# Minibinder swaps against FliE

A phenylalanine sits beside a glycine on one helix of our target, putting a large aromatic ring next to a residue with no side chain. The target is FliE, a flagellar hook-basal body complex protein from Alphaproteobacteria. All structures and binding outcomes here come from computation, not measurement.

Target sequence: MKPTLTNLKPTTISSPTNQNQIKDIQEDVVSLTPKINYQEDKNFLENIQSAIQDVSDNQVKSAELTKNFELGIENDLTKVMIQQQIASLGFQMTLNVRNKVLSAYKDIINMPV

The starting design, an 85-residue minibinder, meets it with two helices: SKKRKKIIKILTKFQKKNLKKNQKKQSSFNDFRSKADSSDPKELEKVIVSALDAIDAIQKTFLKTERLTKRLARELEEEEEEEED

Computed backbone of the complex, before any changes:
């Protein structure tokens, strides 16, 4: 059986002591990525829109957490930084989404790339 | 501390500005997608290009935000070293 998420590499910027939290969050990001790969292609563009939205939602969550820290609602700066690293992992997911979009471009217009 | 609060304020402002740009690109993609007819290659090409534009905006935001967050982490480590004295 082929692994669904073989191309996802987390960007490791964090300290080793937060490794368990980062692994749990990486698994969540990784599971979002397969939505494009393993679904039937009944609506390719809808799947791409959903993936872009998921990555964008992580950026929004990061910005909200940062703002809440500025306002004093959130007191844990480590949590803010971990959420920023999760958003940075979305960068790898966007590379996978871009490759899928380019592949679909080739399929739709029958263009050799 | 005052330095920390200033850096967080800059990051918040930066994220808000870039999220607006990303939403604009996503709206263009969604608009082209809803207009696209699967039988018209030109319309599908526009949808694909707009998707690439939205992805590019997201990637640029990630890179800039990551650099700012790394700077914040480094400055926090420097403050901890000063307190050890």
């Amino acid at each position: 059986m082929k692994p669904t998420l073989t191309n996802l590499k987390p960007t490791t910027i964090s300290s080793p002591t937060n490794q368990n939290q980062i692994k749990d969050i990486q698994e969540d990001v990784v599971s979002l990525t397969p939505k494009i790969n393993y679904q039937e292609d009944k609506n390719f563009l809808e799947n791409i829109q959903s993936a872009i939205q998921d990555v964008s939602d992580n950026q929004v969550k990061s910005a909200e957490l940062t703002k809440n820290f500025e306002l004093g609602i959130e007191n844990d700066l480590t949590k803010v930084m971990i959420q920023q690293q999760i958003a940075s992992l979305g960068f790898q997911m966007t590379l996978n989404v871009r490759n899928k979009v380019l592949s679909a471009y080739k399929d739709i217009i029958n263009m050799p790339v | 501390s005052k330095k920390r609060k200033k850096i967080i304020k800059i990051l918040t402002k930066f994220q808000k500005k870039n999220l607006k740009k990303n939403q604009k690109k996503q709206s263009s993609f969604n608009d082209f997608r809803s207009k696209a007819d699967s039988s018209d290659p030109k319309e599908l090409e526009k949808v694909i290009v707009s998707a690439l534009d939205a992805i590019d905006a997201i990637q640029k935001t990630f890179l800039k935000t990551e650099r700012l967050t790394k700077r914040l982490a480094r400055e926090l480590e420097e403050e901890e070293e000063e307190e050890e004295d």

Every swap is in the binder. Each step is compared with the current lead, initially the starting design.

## Gln26Thr

The Gln26Thr mutant should bind just as the current lead does. On binder helix 1, glutamine rests against target Ile52 and hydrogen-bonds to Ser56. The shorter threonine keeps only the Ile52 contact, so the bond seems dispensable. The lead stays.

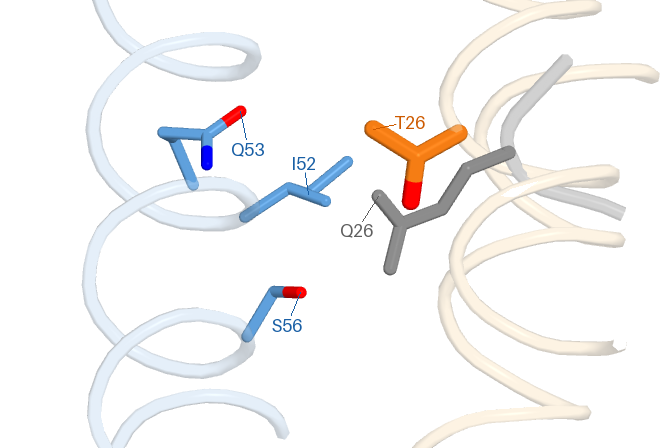
Gln26Thr near target Ile52 and Ser56, with the old side chain gray, the new one orange and target residues blue. These views use one predicted model apiece and draw its polar contacts as dashes; the text follows the consensus of the predictions, so the two can differ.

## Gln15Leu

Checked in silico, Gln15Leu looks like a wash and is not kept. Leucine retains this helix 1 contact with target Ala63 but cannot make glutamine's hydrogen bonds to Ser62 and Thr66. Binder Asn22 also loses its bond to target Gln59. Nonpolar contact may offset these losses.

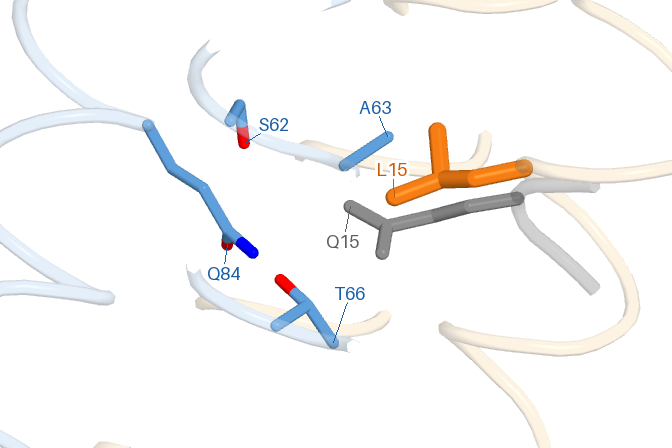
Gln15Leu beside target Ser62, Ala63 and Thr66.

## Phe29Leu

Grafting Phe29Leu onto the current lead loosens its predicted grip, so the swap is dropped. The ring on helix 1 lies against target Gln49 and Ile52, whereas the leucine variant has no reliable placement. A smaller side chain probably covers this surface less well.

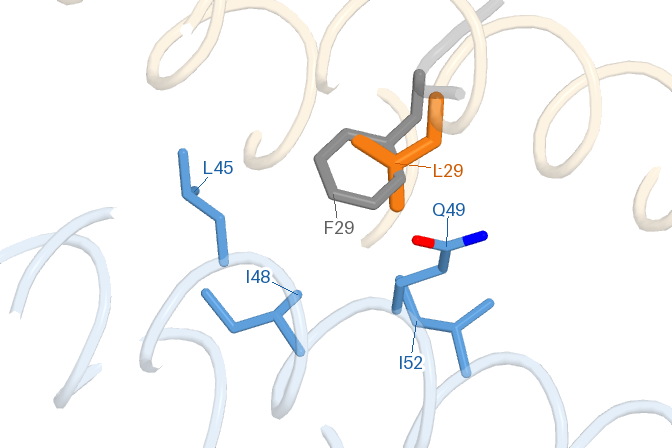
Phe29Leu near target Gln49 and Ile52.

## Val47Phe

The Val47Phe mutant looks like a step backward in the model and is set aside. Valine on binder helix 2 makes a hydrophobic contact with target Leu45. Phenylalanine gives no dependable complex, perhaps because its ring needs too much room.

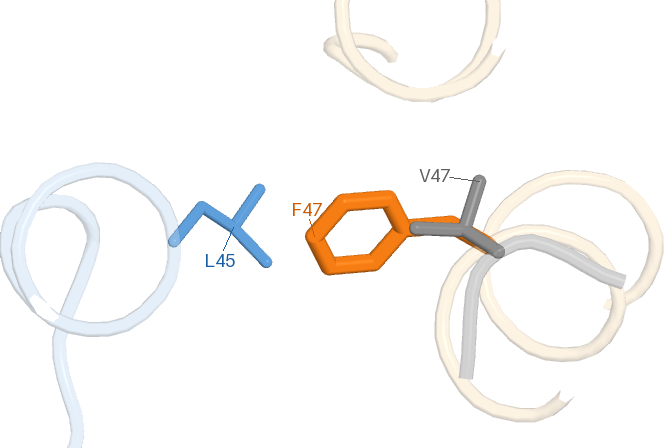
Val47Phe next to target Leu45.

## Leu19Glu

Given Leu19Glu, the binder is predicted to bind worse, and the lead stands. Leucine on helix 1 covers target Gln59 and Val60; with glutamate, the docking is uncertain. Shielding a charge from water against a valine is probably costly.

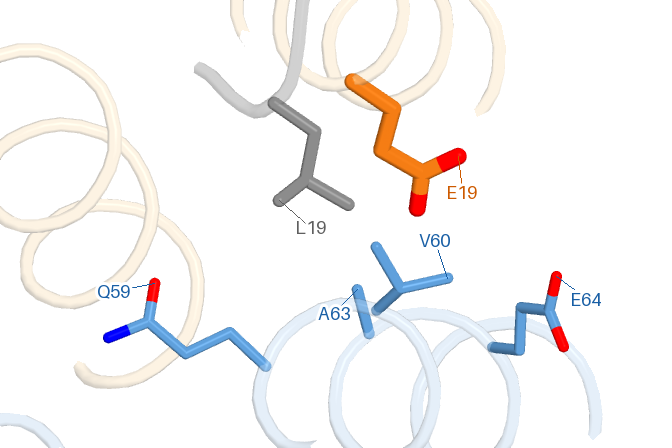
Leu19Glu facing target Gln59 and Val60.

## Val47Tyr

The Val47Tyr mutant should bind less avidly than the current lead, which stays. Replacing the valine beside target Leu45 again leaves no trustworthy arrangement. Tyrosine's hydroxyl offers no rescue, consistent with ring size being the trouble.

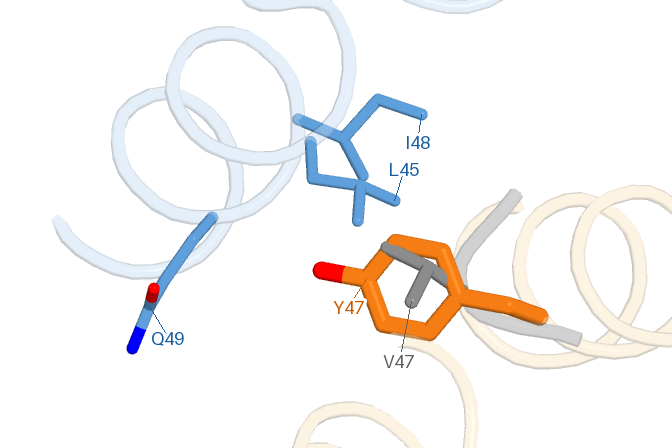
Val47Tyr near target Leu45, Ile48 and Gln49.

## Pro41Ala and Leu52Trp

Modelled together, Pro41Ala and Leu52Trp look like a downgrade and are discarded. On binder helix 2, Pro41 has no lasting target contact, while Leu52 nestles against target Val101 and Leu102. The variant cannot be placed reliably. Tryptophan may crowd that patch, but neither swap is tested alone.

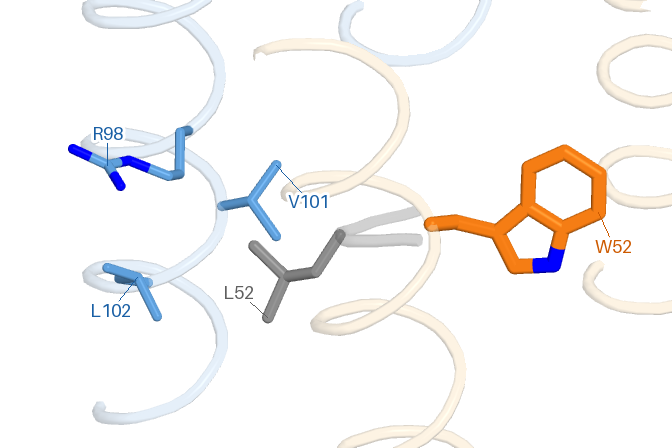
Leu52Trp, laid onto the earlier design's pose, near target Val101 and Leu102.

## Gln15Phe and Gln59Arg

Adding Gln15Phe and Gln59Arg weakens the predicted hold, so neither is kept. Binder Gln15 hydrogen-bonds to target Ser62 and Thr66, while binder Gln59, on helix 2, lies against target Phe91 and bonds to Thr94. The variant's position is unresolved. Added bulk or charge could be responsible.

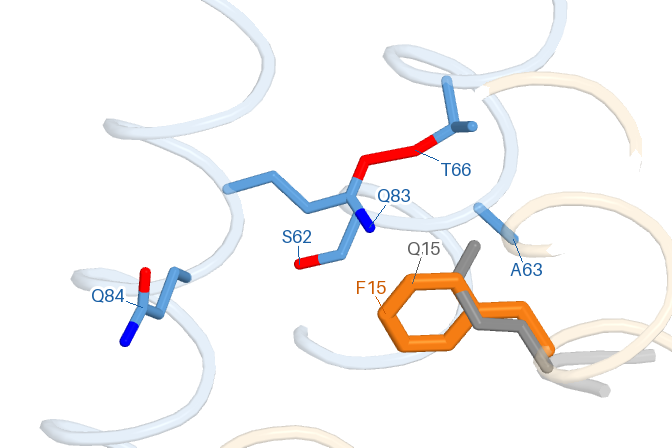
Gln15Phe beside target Ser62, Ala63 and Thr66.

## Phe62Ala

The Phe62Ala mutant looks like an improvement in predicted binding and becomes the current lead. The ring on binder helix 2 contacts target Val55, Gln59, Ala87, Ser88, Gly90 and Phe91; alanine only grazes some of these. Binder Ile58 gains target Ile52, though binder Asn30 loses a hydrogen bond to target Gln49 and binder Arg33 a salt bridge to target Glu46. Lost contacts do not explain a gain, but removing the ring may let the helices settle together more comfortably.

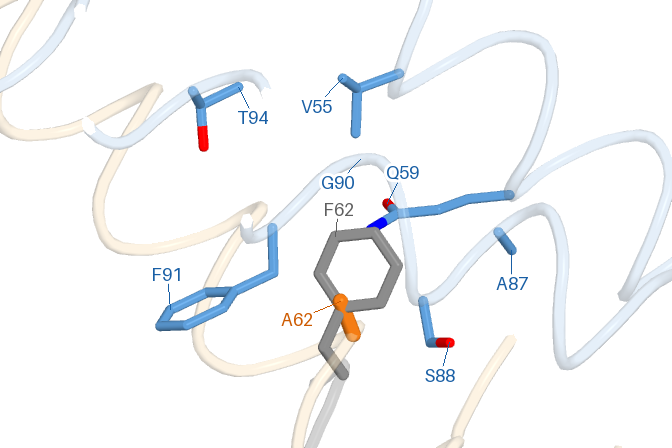
Phe62Ala among target Gln59, Ala87, Ser88, Gly90 and Phe91.

## Leu44Phe and Val47Asn

With Leu44Phe and Val47Asn, the binder is expected to bind far worse, and both are dropped. The original helix 2 residues meet target Ile108 and Leu45, respectively; the variant has no convincing fit. One hydrophobic contact becomes bulkier and the other polar, and their effects cannot be separated.

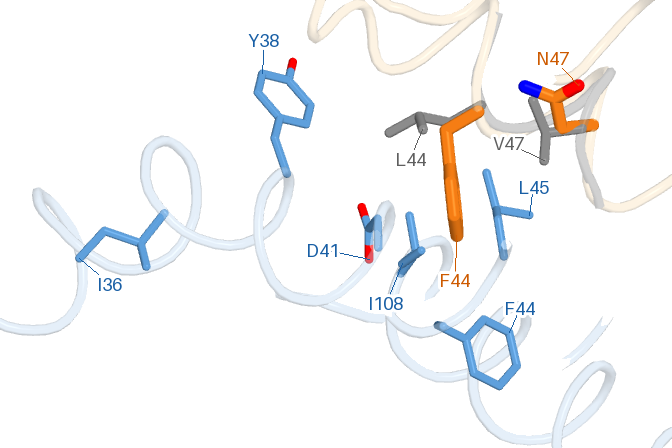
Leu44Phe and Val47Asn near target Leu45 and Ile108.

## Gln15Arg and Leu52Gly

The mutant with Gln15Arg and Leu52Gly should bind far less avidly, so the lead stays. In that lead, binder Gln15 bonds to target Ser62 and Gln84, and binder Leu52 touches target Val101. No credible complex emerges after the swaps. Arginine adds length and charge, while glycine removes a hydrophobic side chain and can destabilize a helix; either could matter.

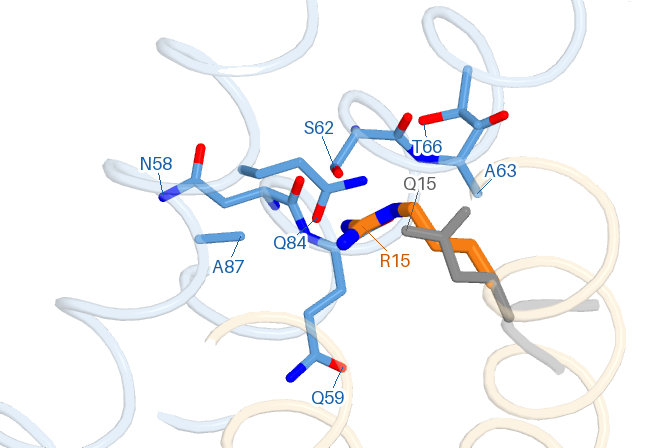
Gln15Arg, laid onto the earlier design's pose, near target Ser62, Ala63 and Gln84.

## Lys16Glu

In the model, Lys16Glu looks like an upgrade, and it becomes the current lead. The lysine on helix 1 has no persistent partner, but glutamate forms a salt bridge with target Lys67. Binder Thr12 also gains contact with target Glu70, while binder Thr65 and Leu76 lose contacts. Turning like charges into an opposite pair plausibly explains the gain.

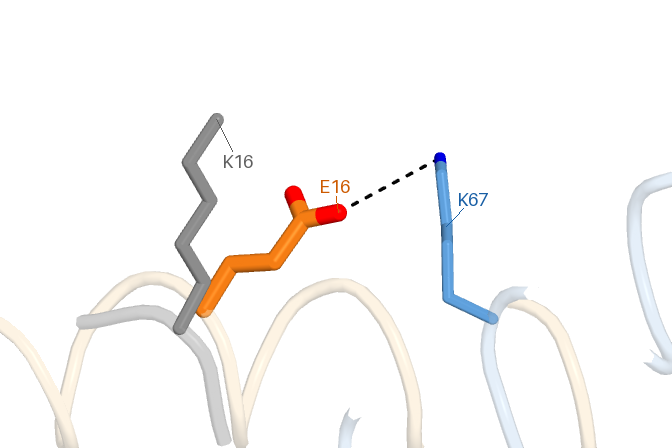
Lys16Glu facing target Lys67.

## Leu11Ser and Ile48Leu

Grafting on Leu11Ser and Ile48Leu greatly improves the predicted grip, making this the current lead. On helix 1, Leu11 leans on target Thr66, which serine merely brushes. On helix 2, Leu48 keeps isoleucine's contacts with target Val101 and Tyr105 and adds Ala104. Binder Thr12 and Gln15 gain hydrogen bonds to target Glu70 and Thr66, respectively, and binder Glu45 reaches target Ile109. Leucine's branching may fit better and serine may make room, but the credit belongs to the pair.

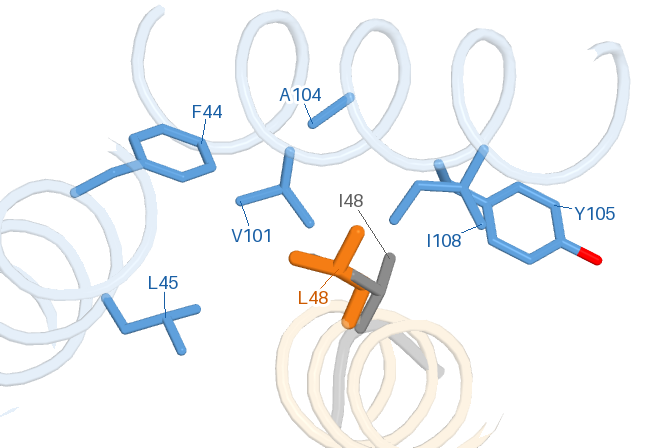
Ile48Leu against target Val101, Ala104 and Tyr105.

## Thr65Ile

The Thr65Ile mutant looks level with the current lead in predicted binding and is not adopted. Threonine on helix 2 touches target Gln84 and Ser88; isoleucine keeps only Gln84. Extra hydrophobicity seems to buy nothing beside these polar residues.

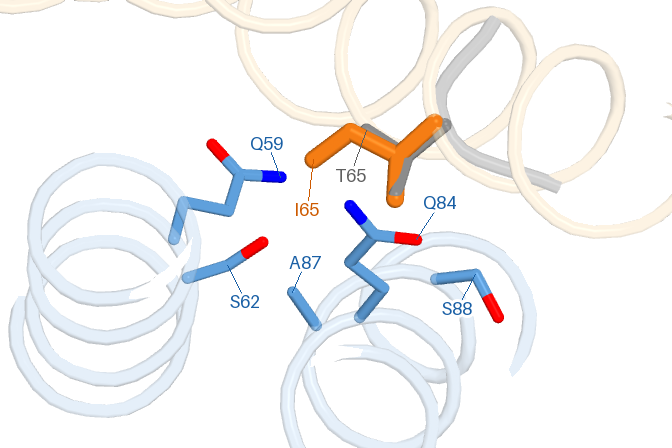
Thr65Ile near target Gln84 and Ser88.

## Ser39His

Given Ser39His, the binder is predicted to bind no differently, and serine stays. In the binder's loop, serine skims target Tyr38, while histidine rests against it. Binder Glu66 gains target Ser88 and binder Glu45 loses target Ile109, so the changes may cancel.

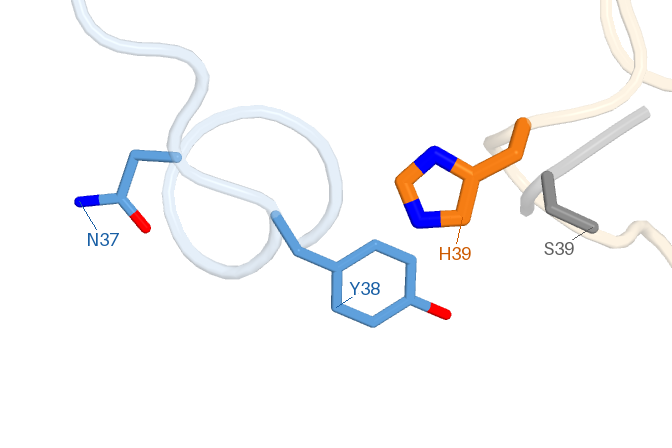
Ser39His beside target Tyr38.

## Gln26Glu and Pro41Val

The mutant with Gln26Glu and Pro41Val should bind far less avidly and is discarded. Glutamate keeps glutamine's contact with target Ile52 and its bond to Ser56; valine, like proline, scarcely reaches target Ile108. With only small shifts elsewhere, the contacts do not explain the drop. The new charge or an altered start to helix 2 might contribute.

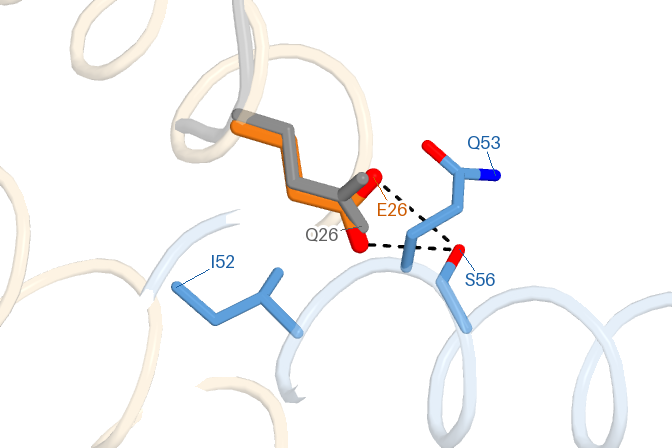
Gln26Glu near target Ile52 and Ser56.

## Glu43Asp

Computationally, Glu43Asp looks like a wash, and the lead stands. Neither acid at this helix 2 position holds a target contact, so shortening it plausibly matters little, although binder Glu45 loses touch with target Ile109.

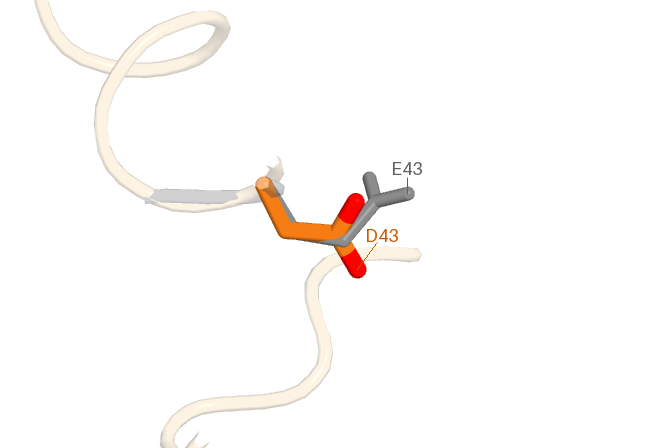
Glu43Asp, with no target residue close enough to draw.

## The final design

The best design carries Phe62Ala, Lys16Glu, Leu11Ser and Ile48Leu. It is predicted to bind far better than the start, with a confidently modelled interface.

Final sequence: SKKRKKIIKISTKFQEKNLKKNQKKQSSFNDFRSKADSSDPKELEKVLVSALDAIDAIQKTALKTERLTKRLARELEEEEEEEED

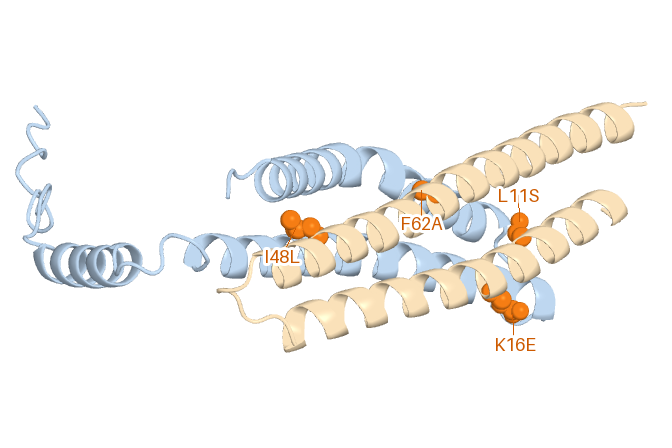
The final complex, with the target pale blue, the binder pale orange and side chains that differ from the start as orange spheres.

## What FliE wants from a binder

The predictions favor hydrophobic side chains of the right size. On binder helix 1, that means Leu19 against target Val60 and aromatic Phe29 against target Ile48, Gln49 and Ile52. On helix 2, they favor compact Val47 beside target Leu45 and small Ala62 beside target Gly90 and Phe91. Binder Leu44, Leu48 and Leu52 cover the target's hydrophobic stretch from Val101 to Ile108, though none is tested alone, and the gain with Leu48 comes together with Ser11.

Among polar positions, an acid at binder 16 is favored opposite target Lys67. The hydrogen bonds of binder Gln15 and Gln26 appear individually expendable, and the single swaps at binder 39, 43 and 65 make little predicted difference.

The models argue against rings at binder 47, leucine at 29, a negative charge at 19 and phenylalanine at 62. The paired swaps also counsel caution with bulkier side chains at 15, 44 and 59, with tryptophan or glycine at 52, and with Glu26 alongside Val41.